# Tuning a nanobody against a GreA/GreB C-terminal domain protein

The target is a transcription elongation factor GreA/GreB C-terminal domain-containing protein from a Chloroflexota bacterium.

Target sequence: MTTIVCDRDTVKVGSRVRVLFSDGEEEYTIVGVEDADAVSRRISMESPLAVALLGHGAGEQVKVRAPGGLRAVTILDIASIY

Starting nanobody, numbered sequentially along the chain: QVQLVESGGGLVQPGGSLRLSCAASGFTGSLGAVAWFRQAPGKEREGVSWLSLIFAETTYVDSVKDRFTISRHNANNTVYLQMNMLKPEDTAIYYCAAQRMTSDDYDPSSFAYWGQGTQVTVSS

Modelled complex:
Amino acid sequence: MTTIVCDRDTVKVGSRVRVLFSDGEEEYTIVGVEDADAVSRRISMESPLAVALLGHGAGEQVKVRAPGGLRAVTILDIASIY
Amino acid sequence: QVQLVESGGGLVQPGGSLRLSCAASGFTGSLGAVAWFRQAPGKEREGVSWLSLIFAETTYVDSVKDRFTISRHNANNTVYLQMNMLKPEDTAIYYCAAQRMTSDDYDPSSFAYWGQGTQVTVSS
Repeated sequence: MTTIVCDRDTVKVGSRVRVLFSDGEEEYTIVGVEDADAVSRRISMESPLAVALLGHGAGEQVKVRAPGGLRAVTILDIASIY
Repeated sequence: QVQLVESGGGLVQPGGSLRLSCAASGFTGSLGAVAWFRQAPGKEREGVSWLSLIFAETTYVDSVKDRFTISRHNANNTVYLQMNMLKPEDTAIYYCAAQRMTSDDYDPSSFAYWGQGTQVTVSS
């Protein structure tokens, strides 16, 4: 049976992404707009953080604007909700 | 769709403390940040403190650092501003505001939801 070839572990809608900020690790799940809940770490695919993460892989760093200025976000791990 | 209600303002002597509360109701799951703004007579509204719900990050304007603490109570959708070592220059109307998680800007114009404001007066 054909194994689904994982297109280099890249962030997609439905990904669970573990990231590193300067002050610690967080884990986010990227979801559709109607399923978003920031307190539960479910971020909308349209949010600036999700937009910055989408399409990137583990080891990559992106920058996102936060209240204190630009924050560097390093992708540590990417998993499916499954 | 989100409603914000501030409480906790009042008159206090210099050096005193107050805790402001901002109770949120309605569809709060789509919020990305909550902030406190203040407006003193004759001045423009200015940001005081921001709590990013996405980044779990708190930020303060320099004039209130180490005196004010913003926090959130997970169970009741309430954000607090603990104000210590209050000074006469902290006198203002304090507003709670919230923005959608799609915003990438933290100026007042990026905040879709506003409370009515609560007066804080620091005077001897």

All structures and binding effects here are inferred by computation, not measured.

## The CDR3 side chains

Relative to the starting sequence, Met101Asn is predicted to bind far worse. The binder's Met101 lies against target Ala36, Ala38, Ile43, Ser44 and Ser47, whereas the mutant has no reliable modelled position on the target. A short, polar amide likely cannot fill this partly hydrophobic patch as a long, flexible methionine does.

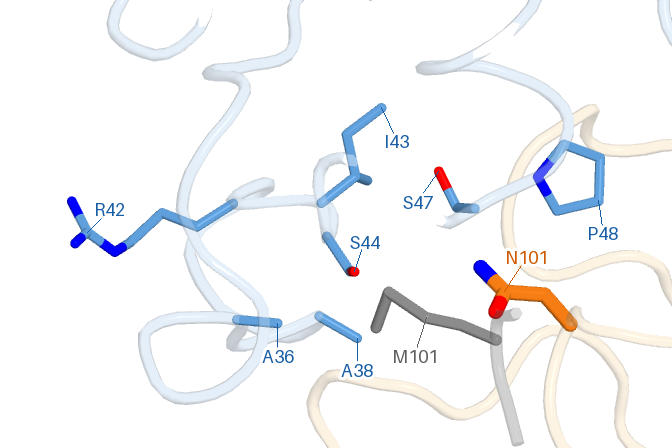
Met101Asn near target Ala36, Ala38, Ile43, Ser44 and Ser47, with the old side chain gray, the new one orange and target residues blue. These views use one predicted model apiece and draw its polar contacts as dashes; the text counts only contacts that most of the models share.

Taken on its own, Tyr106Asn appears to disfavor binding in the model. The tyrosine hydrogen-bonds to the backbone of target Arg65 and covers Arg65, Ala66 and Pro67, but asparagine only grazes Pro67. The binder's Asp104 gains contact with target Arg65, while its Thr59 loses a hydrogen bond to the target's Gly68 backbone. Asparagine presumably lacks the ring's reach and flat surface.

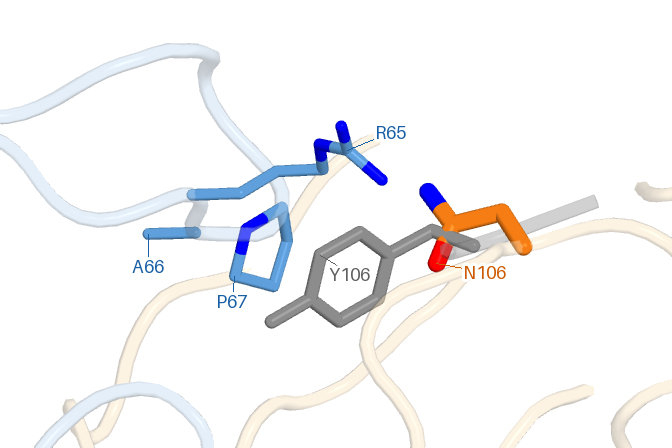
Tyr106Asn beside target Arg65, Ala66 and Pro67.

## CDR1 and CDR2 at the rim

The next mutant is Gly29Asp + Leu53Arg + Tyr106Phe, and the predicted outcome is a steep decline. No dependable complex emerges. In the parent sequence, Gly29 skims target Ala36, Asp37 and Ala38, and Leu53 skims Ala38. The new aspartate might repel target Asp37, arginine adds bulk and charge, and phenylalanine lacks the hydroxyl for bonding to target Arg65. These effects cannot be separated.

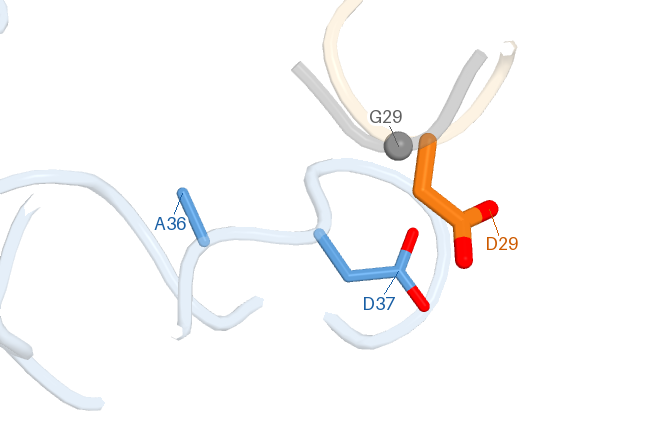
Gly29Asp, overlaid on the parent's pose, near target Ala36 and Asp37.

With Leu53Asp + Ser103Asn, computed binding comes out much weaker than for the parent sequence, again without a trustworthy placement. The original residues only brush the target, Leu53 at Ala38 and Ser103 at Pro48, so their contacts do not explain the loss.

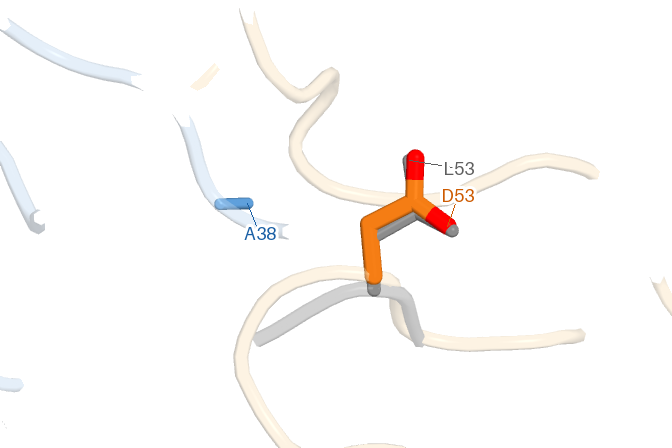
Leu53Asp, overlaid on the parent's pose, near target Ala38.

The Gly29Tyr + Glu57Ser + Pro108Glu mutant is predicted to bind better. Tyr29 rests against target Asp37, which glycine hardly reached. Ser57 gives up the glutamate's salt bridge to target Arg71 and its hydrogen bond to the Gly68 backbone. Position 108 makes no lasting contact before or after. No single replacement can be credited, but the salt bridge seems dispensable. All three enter the parent sequence.

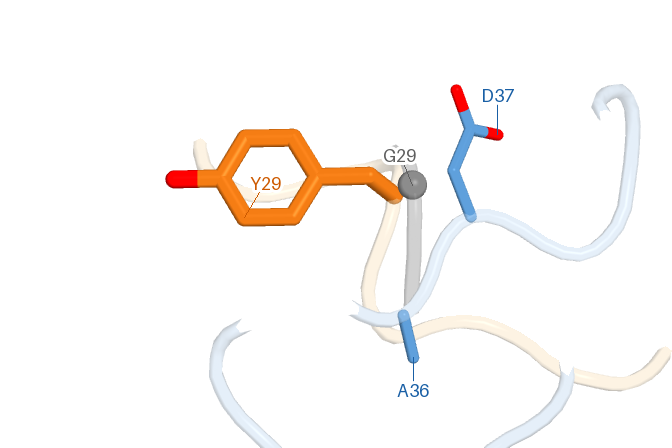
Gly29Tyr beside target Ala36 and Asp37.

Relative to this new parent sequence, Ala56Arg is expected to bind better. Alanine in this CDR2 position has no stable contact, while arginine forms a salt bridge with target Glu26 and lies along target Arg41. The ion pair and added packing apparently outweigh the closeness of two positive charges. Arg56 is carried forward.

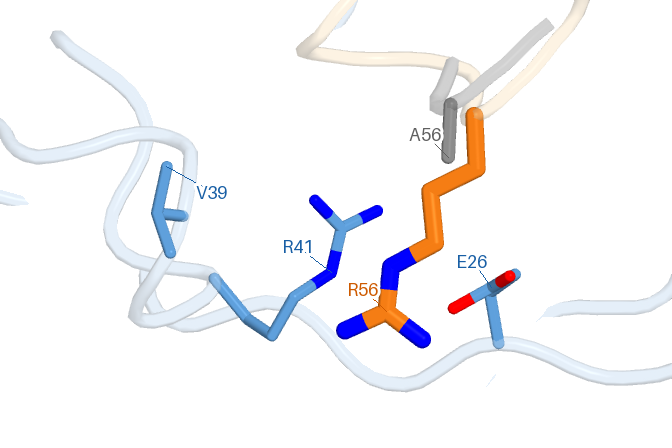
Ala56Arg with target Glu26, Val39 and Arg41.

## Small side chains and loop edges

By itself, Ser52Ala is expected to weaken binding. Both residues sit against target Pro67, and the binder's Ile54 even gains packing on target Tyr28, so the contacts leave the decline unexplained. The serine hydroxyl may help shape CDR2.

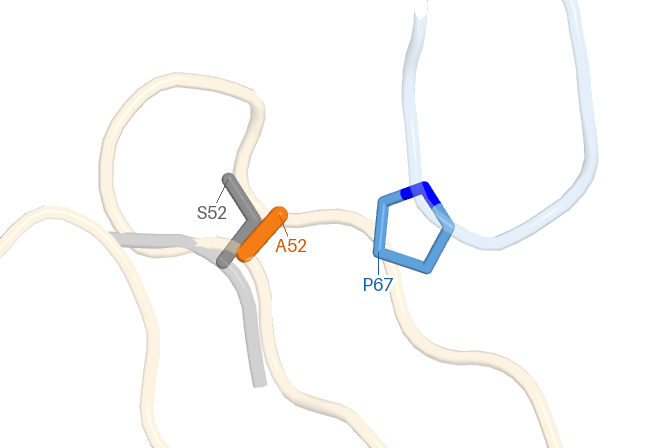
Ser52Ala next to target Pro67.

The binder next receives Tyr29Gly + Arg56Asn + Thr102Gly, and the computed result is a large decline. Gly29 trades packing on target Asp37 for a backbone-to-backbone hydrogen bond with Ala38. Asn56 loses the arginine's contacts with target Glu26 and Arg41. In CDR3, Gly102 only grazes target Glu46 and Ser47, where threonine packed against Glu46. The losses at 56 and 102 are plausible causes.

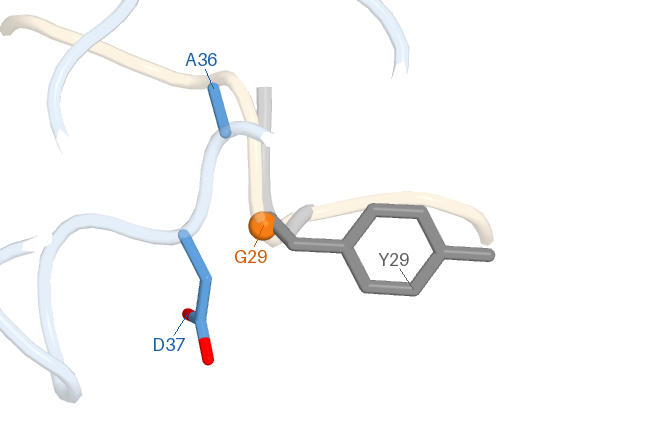
Tyr29Gly near target Ala36 and Asp37.

With Ser103Asp, predicted binding is about equal to that of the parent sequence. Either side chain makes only glancing contact with target Pro48, so the added charge probably faces solvent. Ser103 stays.

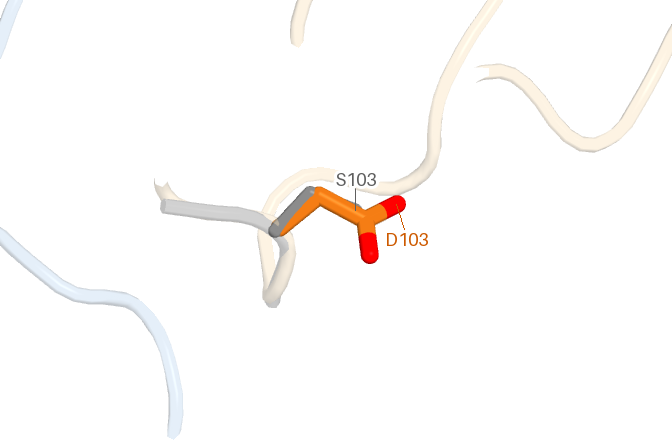
Ser103Asp, with no target residue close enough to be drawn.

For the Tyr29Gly + Arg100Asn mutant, the interface is predicted to bind better. Gly29 again exchanges packing on target Asp37 for the backbone hydrogen bond with Ala38. Neither residue at 100 holds a contact with the target. The binder's Ile54 gains packing on target Tyr28, and its Met101 loses contact with target Asp37. Credit cannot be divided, but glycine at 29 now looks an unlikely cause of the earlier triple mutant's decline. Both replacements join the parent sequence.

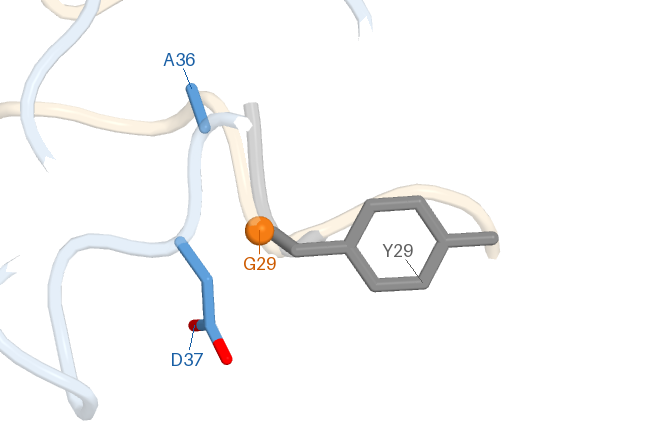
Tyr29Gly beside target Ala36 and Asp37.

## The central patch and the Pro67 loop

Compared with that parent sequence, Leu53Pro + Thr102Tyr + Tyr106Ser is expected to bind far worse, and the model cannot place it with confidence. In the parent, the Leu53 backbone hydrogen-bonds to target Arg41, Thr102 rests on target Glu46, and Tyr106 holds the target's Arg65 to Pro67 stretch. Proline could distort the backbone, tyrosine could crowd position 102, and serine is probably too short at 106.

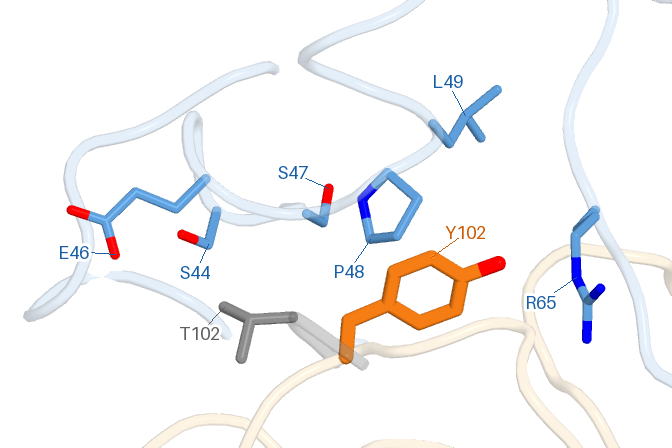
Thr102Tyr, overlaid on the parent's pose, near target Ser44, Glu46, Ser47 and Pro48.

Taken together, Ile54Gln + Met101Tyr + Asp104Ser appear strongly to disfavor predicted binding, and no reliable complex results. The parent's Ile54 packs against target Tyr28, Ile43 and Leu49, with backbone hydrogen bonds to Tyr28 and Arg41. Its Asp104 makes a backbone hydrogen bond to target Arg65. Polar glutamine may suit the greasy site poorly, and a rigid ring may not fit where Met101 lies, though neither replacement is isolated.

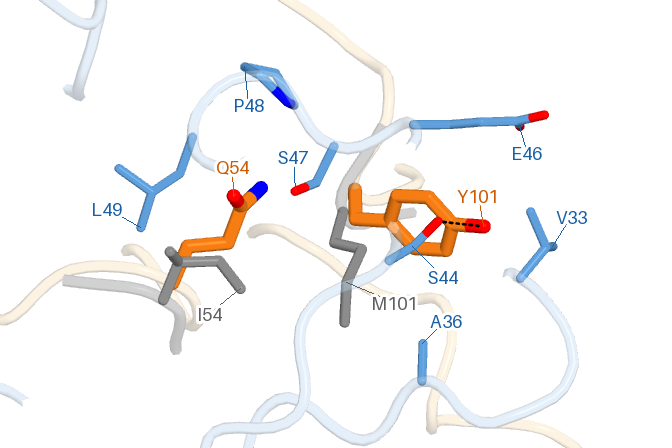
Met101Tyr and Ile54Gln near target Ala36, Ser44, Ser47, Pro48 and Leu49.

Another mutant carries Ser52Tyr + Tyr106Arg, and the expected outcome is a decline. Tyr52 still contacts target Pro67, but Arg106 keeps none of the tyrosine's interactions. The binder's Trp50 and Thr59 also come away from target Pro67. Its Asp104 gains packing and a salt bridge with target Arg65, apparently too little to compensate.

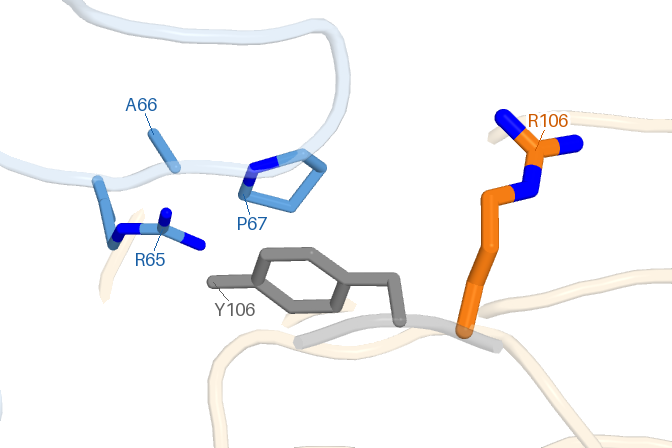
Tyr106Arg near target Arg65, Ala66 and Pro67.

With Tyr106Lys, modelled binding comes out far weaker than for the parent sequence. Lysine reaches target Pro67 but loses Ala66 and the hydrogen bond to the Arg65 backbone. The binder's Trp50 and Thr59 again release target Pro67, although Phe55 now meets it and Asp104 meets target Arg65. Tyr106 seems to steady a whole cluster around this loop.

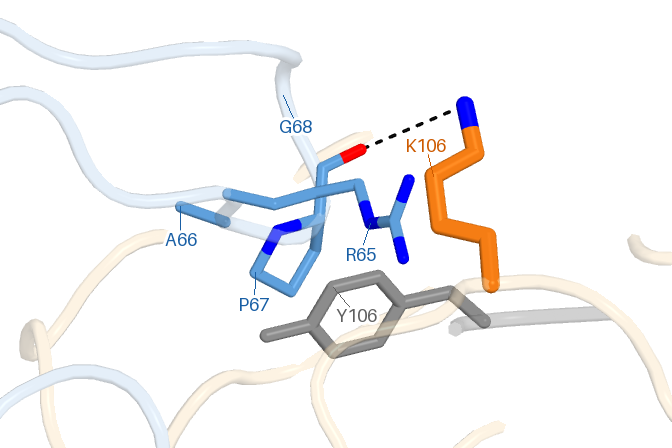
Tyr106Lys beside target Arg65, Ala66, Pro67 and Gly68.

## Positions 55 to 57 and Thr102

The Phe55Tyr + Thr102Val mutant is predicted to bind much worse. Phe55 nestles against target Phe21, Val64 and Ala66. Tyrosine keeps Val64 and Ala66 but shifts from Phe21 toward Pro48, Leu49 and Pro67, while Val102 loses contact with target Glu46. Adding a hydroxyl in a hydrophobic site could be costly, as could removing one beside a glutamate.

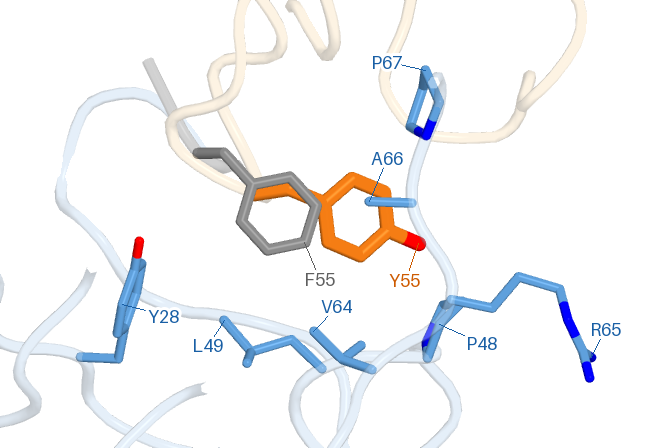
Phe55Tyr among target Pro48, Leu49, Val64, Ala66 and Pro67.

Relative to the parent sequence, Ser57Asn is predicted to bind about the same. Serine only brushes target Arg71, whereas asparagine hydrogen-bonds to the target's Pro67 backbone. The binder's Phe55 and Thr59 gain packing on target Leu49 and Gly68, respectively. An exposed hydrogen bond may simply replace one with water, and Ser57 stays.

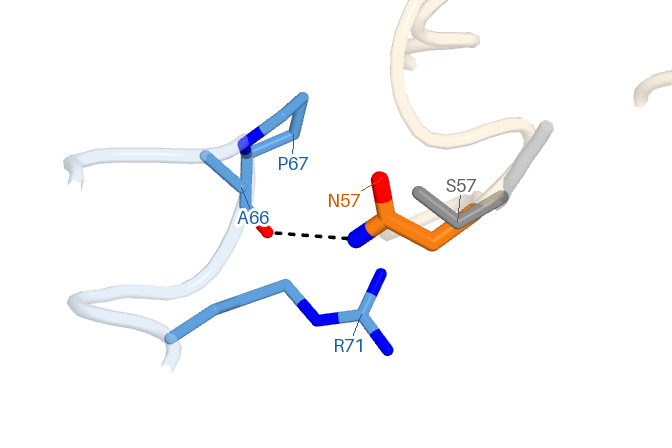
Ser57Asn near target Ala66, Pro67 and Arg71.

As a pair, Arg56Gly + Thr102Gly appear to disfavor binding greatly in the model. Gly56 loses target Glu26 and Arg41, and Gly102 merely skims target Glu46 and Ser47. The binder's Leu53 and Ile54 lose their backbone hydrogen bonds to target Arg41, and Ile54 stops packing on Tyr28. New contacts of Phe55 with target Leu49 and Asp104 with target Arg65 do not make up for this. Arg56 may help seat its neighbors, though the share due to Gly102 is unknown.

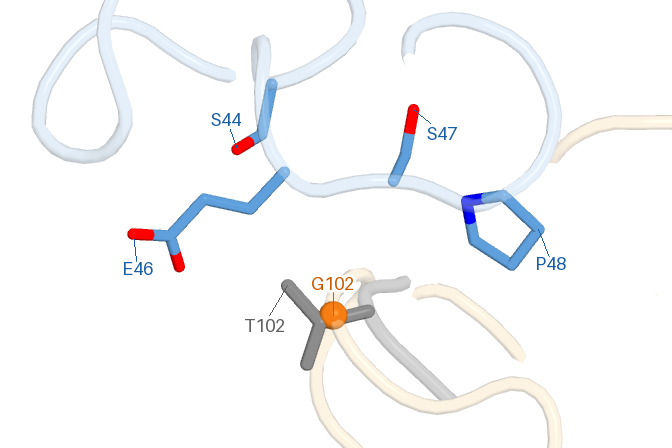
Thr102Gly near target Ser44, Glu46, Ser47 and Pro48.

## The interface as a whole

The best design carries Ala56Arg + Glu57Ser + Arg100Asn + Pro108Glu, with position 29 back to glycine. It is predicted to bind far better than the start, with a confidently modelled interface.

Final sequence: QVQLVESGGGLVQPGGSLRLSCAASGFTGSLGAVAWFRQAPGKEREGVSWLSLIFRSTTYVDSVKDRFTISRHNANNTVYLQMNMLKPEDTAIYYCAAQNMTSDDYDESSFAYWGQGTQVTVSS

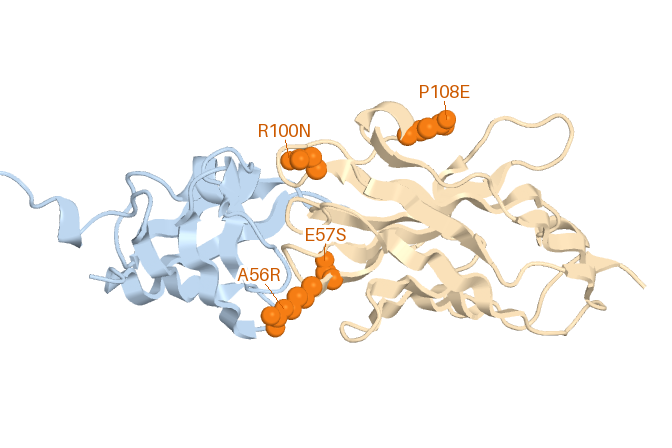
The final complex, with the target pale blue, the binder pale orange and side chains that differ from the start as orange spheres.

The predictions favor a binder with a hydrophobic center: Met101 on the patch around target Ile43, Ile54 against target Tyr28 and Leu49, and Phe55 against target Phe21 and Val64. Around target Pro67, they favor Tyr106, with its ring and hydrogen bond, alongside Trp50, Ser52 and Thr59. At the rim, they favor long, positive Arg56 paired with target Glu26, and backbone hydrogen bonds from Gly29, Leu53, Ile54 and Asp104. Positions 57 and 103 tolerate the small polar replacements tried singly.

The replacements to avoid, by these predictions, are asparagine at 101, asparagine or lysine at 106, and alanine at 52. Leu53, Ile54, Phe55 and Thr102 also seem best kept, although they are only ever replaced in combinations.